Target: NIPSNAP domain-containing protein from Mesorhizobium.

Target sequence: MIYELRHYVPIEGMKDKMRERFARDSLPLFRKTGIKLMDFWETPDTGEIWYVVEWPSEEAVKKGWEDFVQTPEWKEIAARTEQDGPLSTSRGIVLKRPDFVKSEWPMPLHVPDHQ

Starting minibinder sequence: SERQRRFDAAFRRARQDPEIQRTLNRLRFAVRAEAGSGNEEKYEQLLRNLKRFARANGLEELDELFEGNFH

Predicted structure:
């Protein structure tokens, strides 16, 4: 299994919009589209968002996000929420469990159907 | 971070001119519409156009965001 650690830094003035979009739009759509969200955090004070996604392979990371951003649902969300520019800057780091660490993530994070 | 402060400053400059902000946003969404569509030639052309517009307006700090930051 491959893991991706994602980091989102809100653009000045966009922190609340970024948090709201994750809660109301992104996380439910991750569940609907089958993106396996393993855990999700925010940095105290700064409001940066961190989360981990499980992917079947490194090749699946690019394809999986391409499929996600091409969904009609995400296109509508992005168009509605980014009329005044992007909400955040973001990047992902691909990670694997090294062979000297024997534990795995037990199960994906539970995301309620409507937030 | 210094990198994020440069991005924030560039977006602040863009917001001071509504025509720049509107055009930048339109070009950004044109690129996003083709990201992962399978039409790599069109994607690359749109990306070059966006980067050219940004650089002509002193916003080249944003170039690295235009190839990603879609989700």
């Amino acid at each position: 299994m491959i893991y991706e650690l994602r980091h989102y830094v809100p653009i000045e003035g966009m922190k609340d919009k970024m948090r709201e979009r994750f809660a109301r739009d992104s996380l439910p759509l991750f569940r609907k589209t089958g993106i396996k969200l393993m855990d999700f955090w925010e940095t105290p004070d700064t409001g940066e968002i961190w989360y981990v996604v499980e992917w079947p392979s490194e090749e699946a990371v690019k394809k999986g996000w391409e499929d996600f951003v091409q969904t009609p649902e995400w296109k509508e969300i992005a168009a509605r929420t980014e009329q005044d520019g992007p909400l955040s800057t973001s990047r992902g780091i691909v990670l694997k469990r090294p062979d000297f660490v024997k534990s795995e993530w037990p199960m994906p994070l539970h995301v309620p159907d409507h937030q | 971070s210094e990198r994020q402060r440069r991005f924030d400053a560039a977006f602040r400059r863009a917001r001071q001119d509504p025509e720049i902000q509107r055009t930048l946003n339109r070009l950004r969404f044109a690129v996003r519409a083709e990201a992962g569509s399978g039409n790599e030639e069109k994607y690359e052309q749109l990306l070059r156009n966006l980067k050219r517009f940004a650089r002509a307006n002193g916003l080249e700090e944003l170039d690295e965001l235009f190839e990603g930051n879609f989700h």

All structures and effects on binding reported here were computed, not measured.

## Variant 1

A35F+H71F was predicted to favor complex formation. Binder F35 added packing against target W65, E66 and V69 and kept its backbone hydrogen bond to Q70. Binder F71 stayed in the pocket formed by target R6, W65, F68, V69 and W74, giving up only the side-chain hydrogen bond to Y8. Burial of more nonpolar surface plausibly outweighed the hydrogen bonds lost there and at binder Q4 and D8. Both mutations were carried forward in the parent, the best design so far.

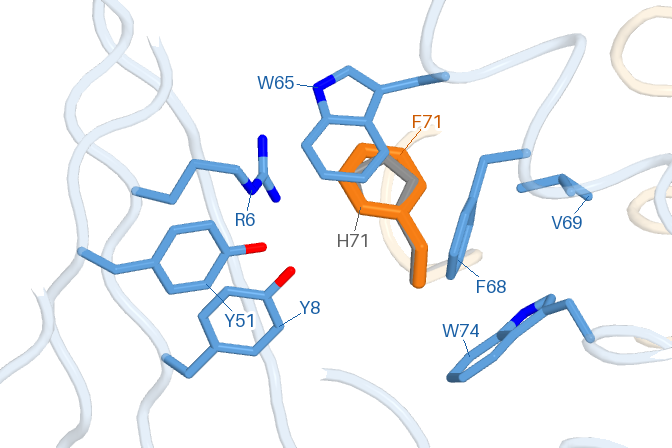
H71F beside target R6, Y8, W65, F68 and W74, with the old side chain gray, the new one orange and target residues blue. Each close-up shows one of several predicted models, with close polar atoms joined by dashes; the text counts only contacts that most of the models share.

## Variant 2

Modeling suggested that, upon N25K+A33Y, the binder lost much of the parent's affinity. In binder helix 2, K25 lacked the hydrogen bonds of N25 to the target backbone at E82 and Q83, while Y33 merely preserved a backbone bond to target Q70. The salt bridge from binder R15 to target E12 also disappeared, so the larger side chains may have disturbed the wider fit.

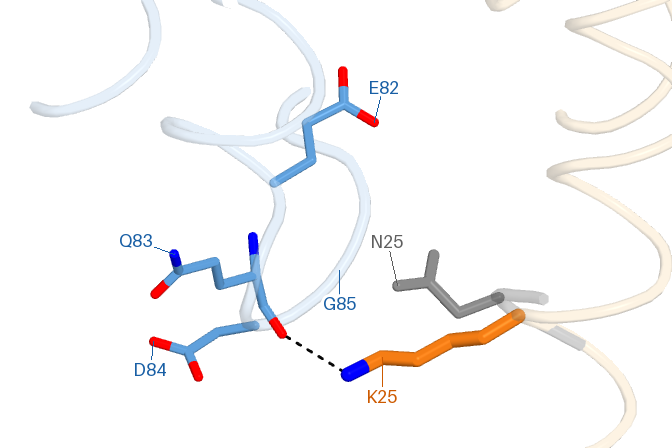
N25K beside target E82, Q83, D84 and G85.

## Variant 3

With L65F+G68N, the complex was expected to be more stable. In binder helix 4, L65 had touched only target P86, whereas F65 also reached I11 and T89. Binder N68 made no lasting contact, while Q4 and D8 regained their hydrogen bonds and N69 lost two. The ring probably covered this largely nonpolar patch better, although its effect was not isolated. This variant became the parent.

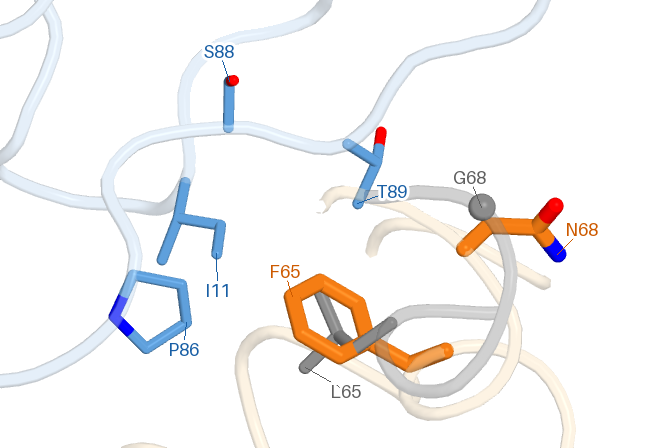
L65F+G68N with target I11, P86, S88 and T89.

## Variant 4

F11M+E34R greatly impaired predicted binding. F11, in binder helix 1, had rested against target I11 and P86, while binder E34 had only grazed target Q70. The variant could not be placed reliably, so its contacts offered no explanation, though flexible methionine may have been a poor substitute for a rigid ring.

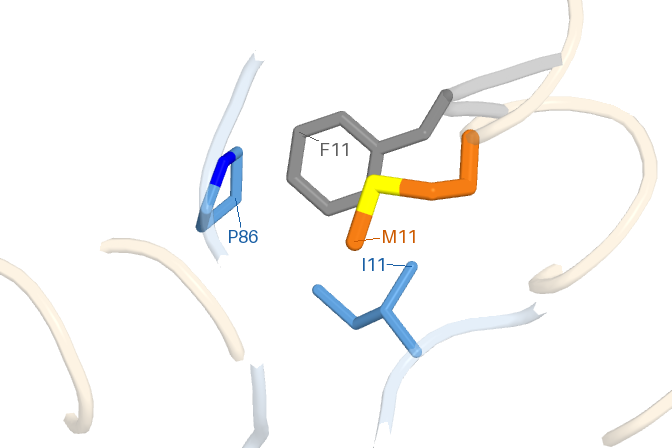
F11M, overlaid on the parent's pose, near target I11 and P86.

## Variant 5

F11L+R15V made the binder bind worse in the model. Binder L11 still touched target I11 but no longer reached P86, and V15 could not replace the salt bridge from R15 to target E12. Binder D8 lost its hold on E12 as well. Shorter reach and lost charge pairing may together have loosened helix 1.

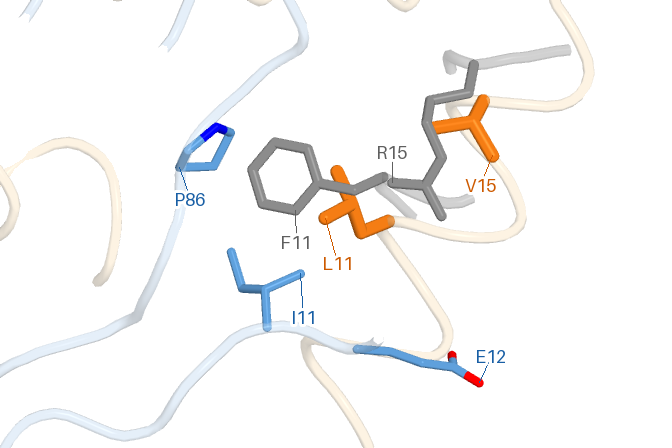
F11L+R15V with target I11, E12 and P86.

## Variant 6

N25Q+F71H was predicted to strongly disfavor complex formation. Binder Q25 left target E82 and Q83 for E104, and binder H71 left the aromatic pocket to brush target K36, indicating a different binding pose. Histidine had occupied that pocket in the starting design, so its return alone did not readily explain the shift.

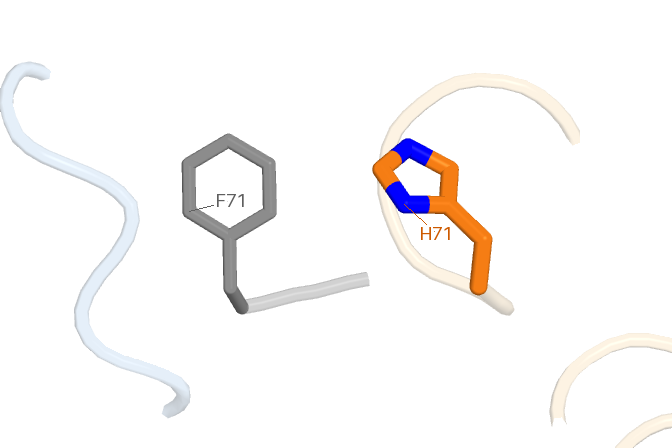
F71H, with the parent overlaid on the new pose and no target residue near enough to draw.

## Variant 7

Modeling indicated a large loss of affinity upon R28D+N69H. In the parent, binder R28 formed a salt bridge with target E82 and lay against P86, while binder N69 touched target T89 and hydrogen-bonded to the S90 backbone. No dependable pose emerged for the variant. Repulsion between the new aspartate and target E82 was one possible cause.

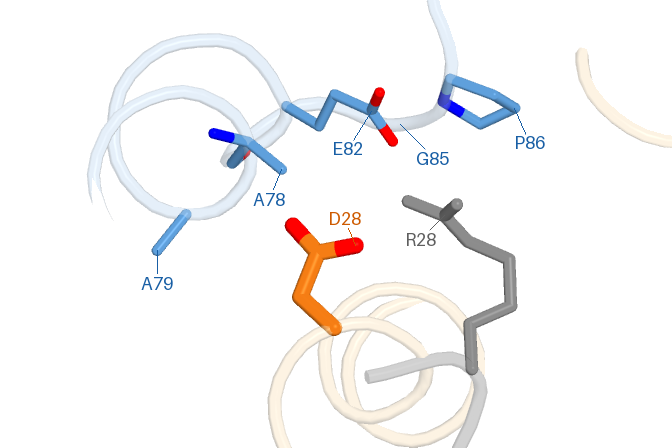
R28D, overlaid on the parent's pose, near target A78, A79, E82 and P86.

## Variant 8

Once the binder acquired R28K+F71W, the modeled complex was less stable. Binder W71 retained the pocket contacts of F71, but K28 engaged neither target E82 nor P86. Positive charge alone thus seemed unable to replace arginine's longer reach and flat guanidinium group, although a cost from the bulkier tryptophan could not be excluded.

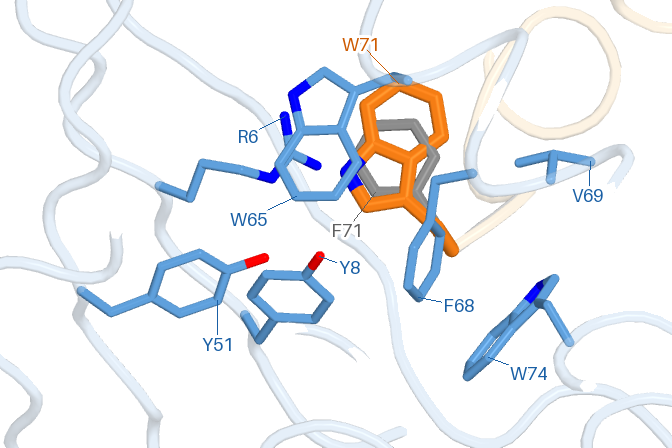
F71W among target R6, Y8, W65, F68 and W74.

## Variant 9

F11Q+F29Y severely impaired computed binding. Binder Q11 kept contact with target P86 but lost I11, and binder Y29 gave up the packing of F29 against target A78, A79 and E82. Binder F65 also lost target I11. A polar amide probably suited the surface around that isoleucine poorly, though the tyrosine may have shared responsibility.

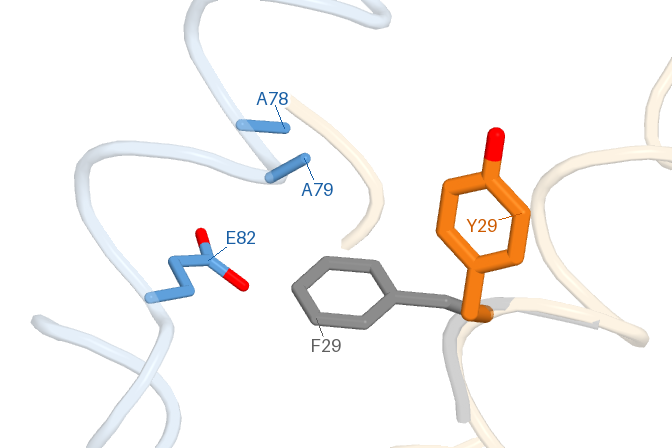
F29Y beside target A78, A79 and E82.

## Variant 10

Q21A+F29Q left the binder binding about as well as the parent in the model. Binder A21 lacked the hydrogen bond to the target D84 backbone, and Q29 only skimmed target A78, A79 and E82. Binder N25 also lost both of its bonds to the target backbone. These helix 2 contacts therefore appeared dispensable in this setting, since no new contact compensated for them. The parent was retained.

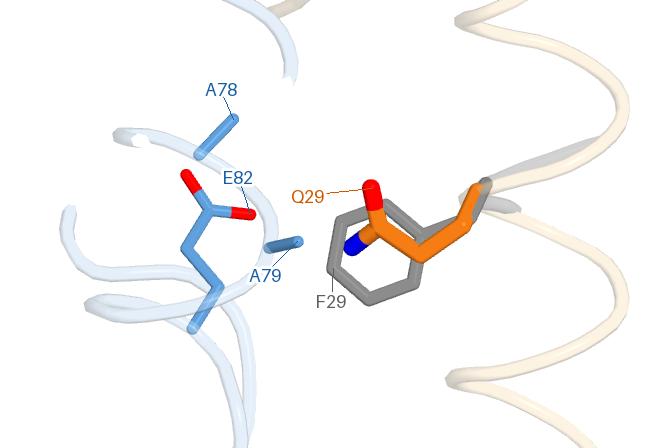
F29Q beside target A78, A79 and E82.

## Variant 11

N69L+F70Y was computed to heavily disfavor complex formation. In the binder's C-terminal loop, L69 lost the contact with target T89 and the hydrogen bond to the S90 backbone, which a leucine side chain cannot form. Binder Y70 kept its backbone bond to target W74 but no longer lay against V69. Both losses may have weakened the loop that positioned binder F71.

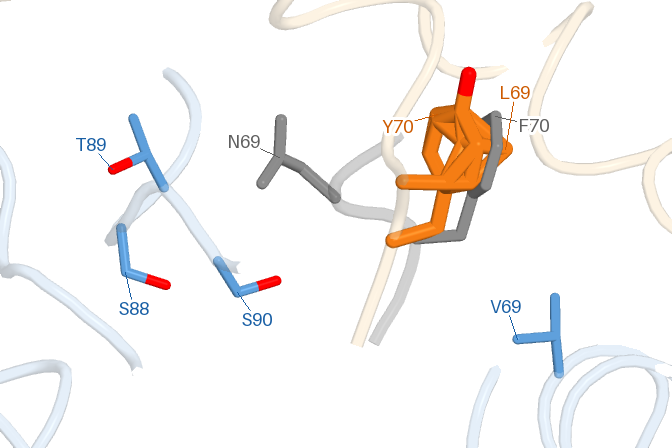
N69L+F70Y with target V69, S88, T89 and S90.

## Variant 12

Modeling suggested that affinity fell sharply upon D8G+R15L. Binder D8 had packed against target E12 and hydrogen-bonded to its backbone, while R15 had paired with its carboxylate. G8 and L15 preserved none of these interactions. Glycine may also have destabilized binder helix 1, where Q4 lost its hydrogen bond to target T89.

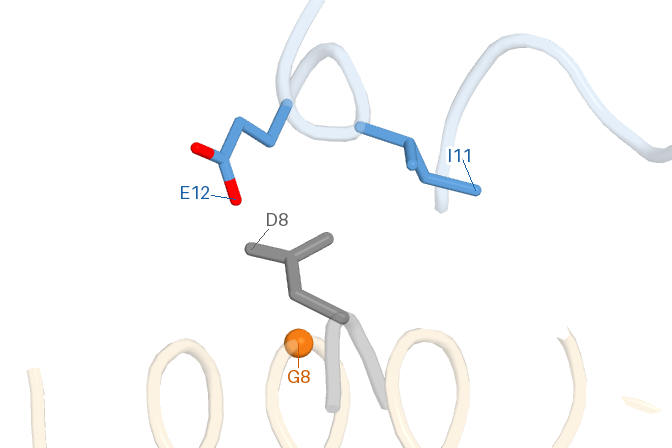
D8G beside target I11 and E12.

## Variant 13

With Q21S+F35D, the complex was expected to be far less stable, and its geometry was uncertain. Binder Q21 had bonded to the target D84 backbone, a contact lost without evident cost in variant 10. Suspicion therefore fell more on F35D, which replaced a ring lying against target E66 and V69 with a carboxylate that could repel the glutamate.

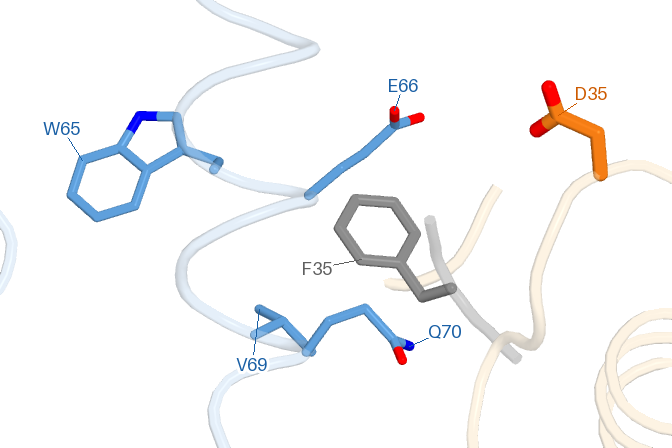
F35D, overlaid on the parent's pose, near target W65, E66, V69 and Q70.

## Variant 14

F29D+F70A greatly impaired predicted binding. Binder D29 lost contact with target A78, A79 and E82, while binder A70 lost both the packing against target V69 and the backbone bond to W74. Because glutamine had been tolerated at binder position 29, a negative charge near target E82 or the loss of binder F70 seemed a likelier cause than removal of the F29 ring.

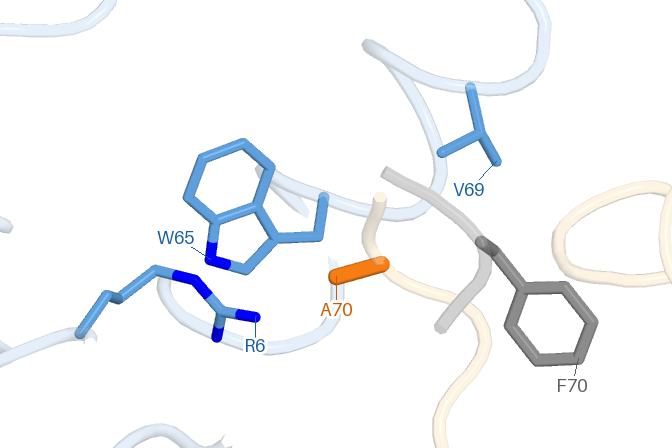
F70A with target R6, W65 and V69.

## Variant 15

R15H+F29V made the binder bind far worse in the model. Binder H15 lost the salt bridge to target E12, and binder D8 also disengaged from that glutamate. Binder V29 made no steady contact with the target helix at A78 and A79. The result fitted a role for R15, although beta-branched valine may also have suited binder helix 2 poorly.

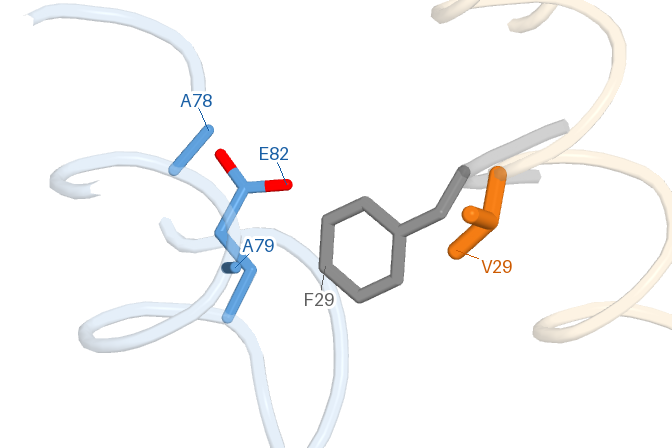
F29V beside target A78, A79 and E82.

## Variant 16

N25Q+R28L was predicted to disfavor complex formation. Binder Q25 kept the hydrogen bond to the target backbone at E82 but not at Q83. Binder L28 could not form the salt bridge to target E82 and scarcely reached P86. As the N25 bonds had appeared dispensable in variant 10, loss of the arginine was the more plausible cause.

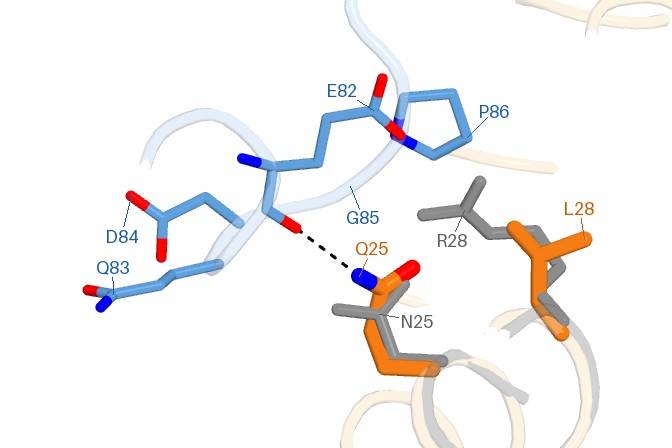
N25Q+R28L with target E82, Q83 and P86.

## Variant 17

Modeling suggested that the binder lost affinity upon R28Y+F35A. Binder Y28 still lay against target P86 but lacked the salt bridge to E82. Binder A35 kept the backbone bond to target Q70 but was too small to cover E66 and V69. Either loss could have contributed.

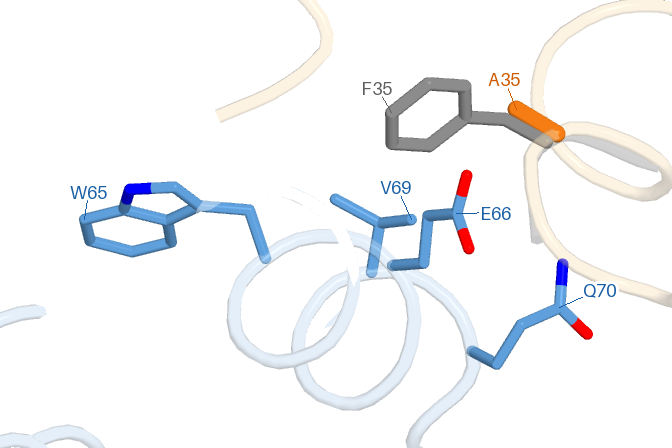
F35A beside target W65, E66, V69 and Q70.

## Final design and interface preferences

The best design was variant 3, which carried A35F+L65F+G68N+H71F. It was predicted to bind far better than the starting design, with a confidently modeled interface.

Final sequence: SERQRRFDAAFRRARQDPEIQRTLNRLRFAVRAEFGSGNEEKYEQLLRNLKRFARANGLEELDEFFENNFF

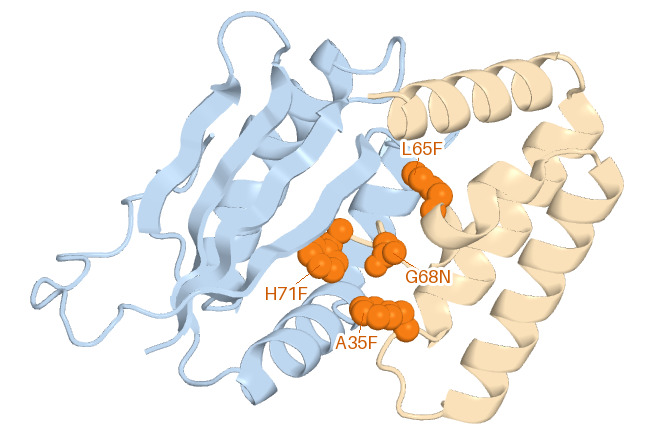
The final complex, with the target pale blue, the binder pale orange and side chains that differ from the start as orange spheres.

The predictions favored phenylalanine at two largely nonpolar regions of the target. At one, binder F71 filled the pocket of target R6, W65, F68, V69 and W74, while binder F35 and F70 covered target V69. At the other, binder F11 and F65 shared target I11 and P86. Around these regions, the predictions favored arginines at binder positions 15 and 28, paired with target E12 and E82, respectively; binder R12 and R32 bridged to the same glutamates but were never varied. Short polar side chains at binder D8 and N69 supplied hydrogen bonds to the target backbone.

Binder positions 21 and 29 tolerated alanine and glutamine together, although variants with other replacements there fared much worse. Because every variant carried two mutations, these single-position preferences remained inferences. The predictions argued against acidic residues facing target E66 or E82, smaller or more polar replacements for binder F11, F35, F70 and F71, loss of the D8 or N69 side chain, and replacement of R15 or R28, even by lysine at position 28.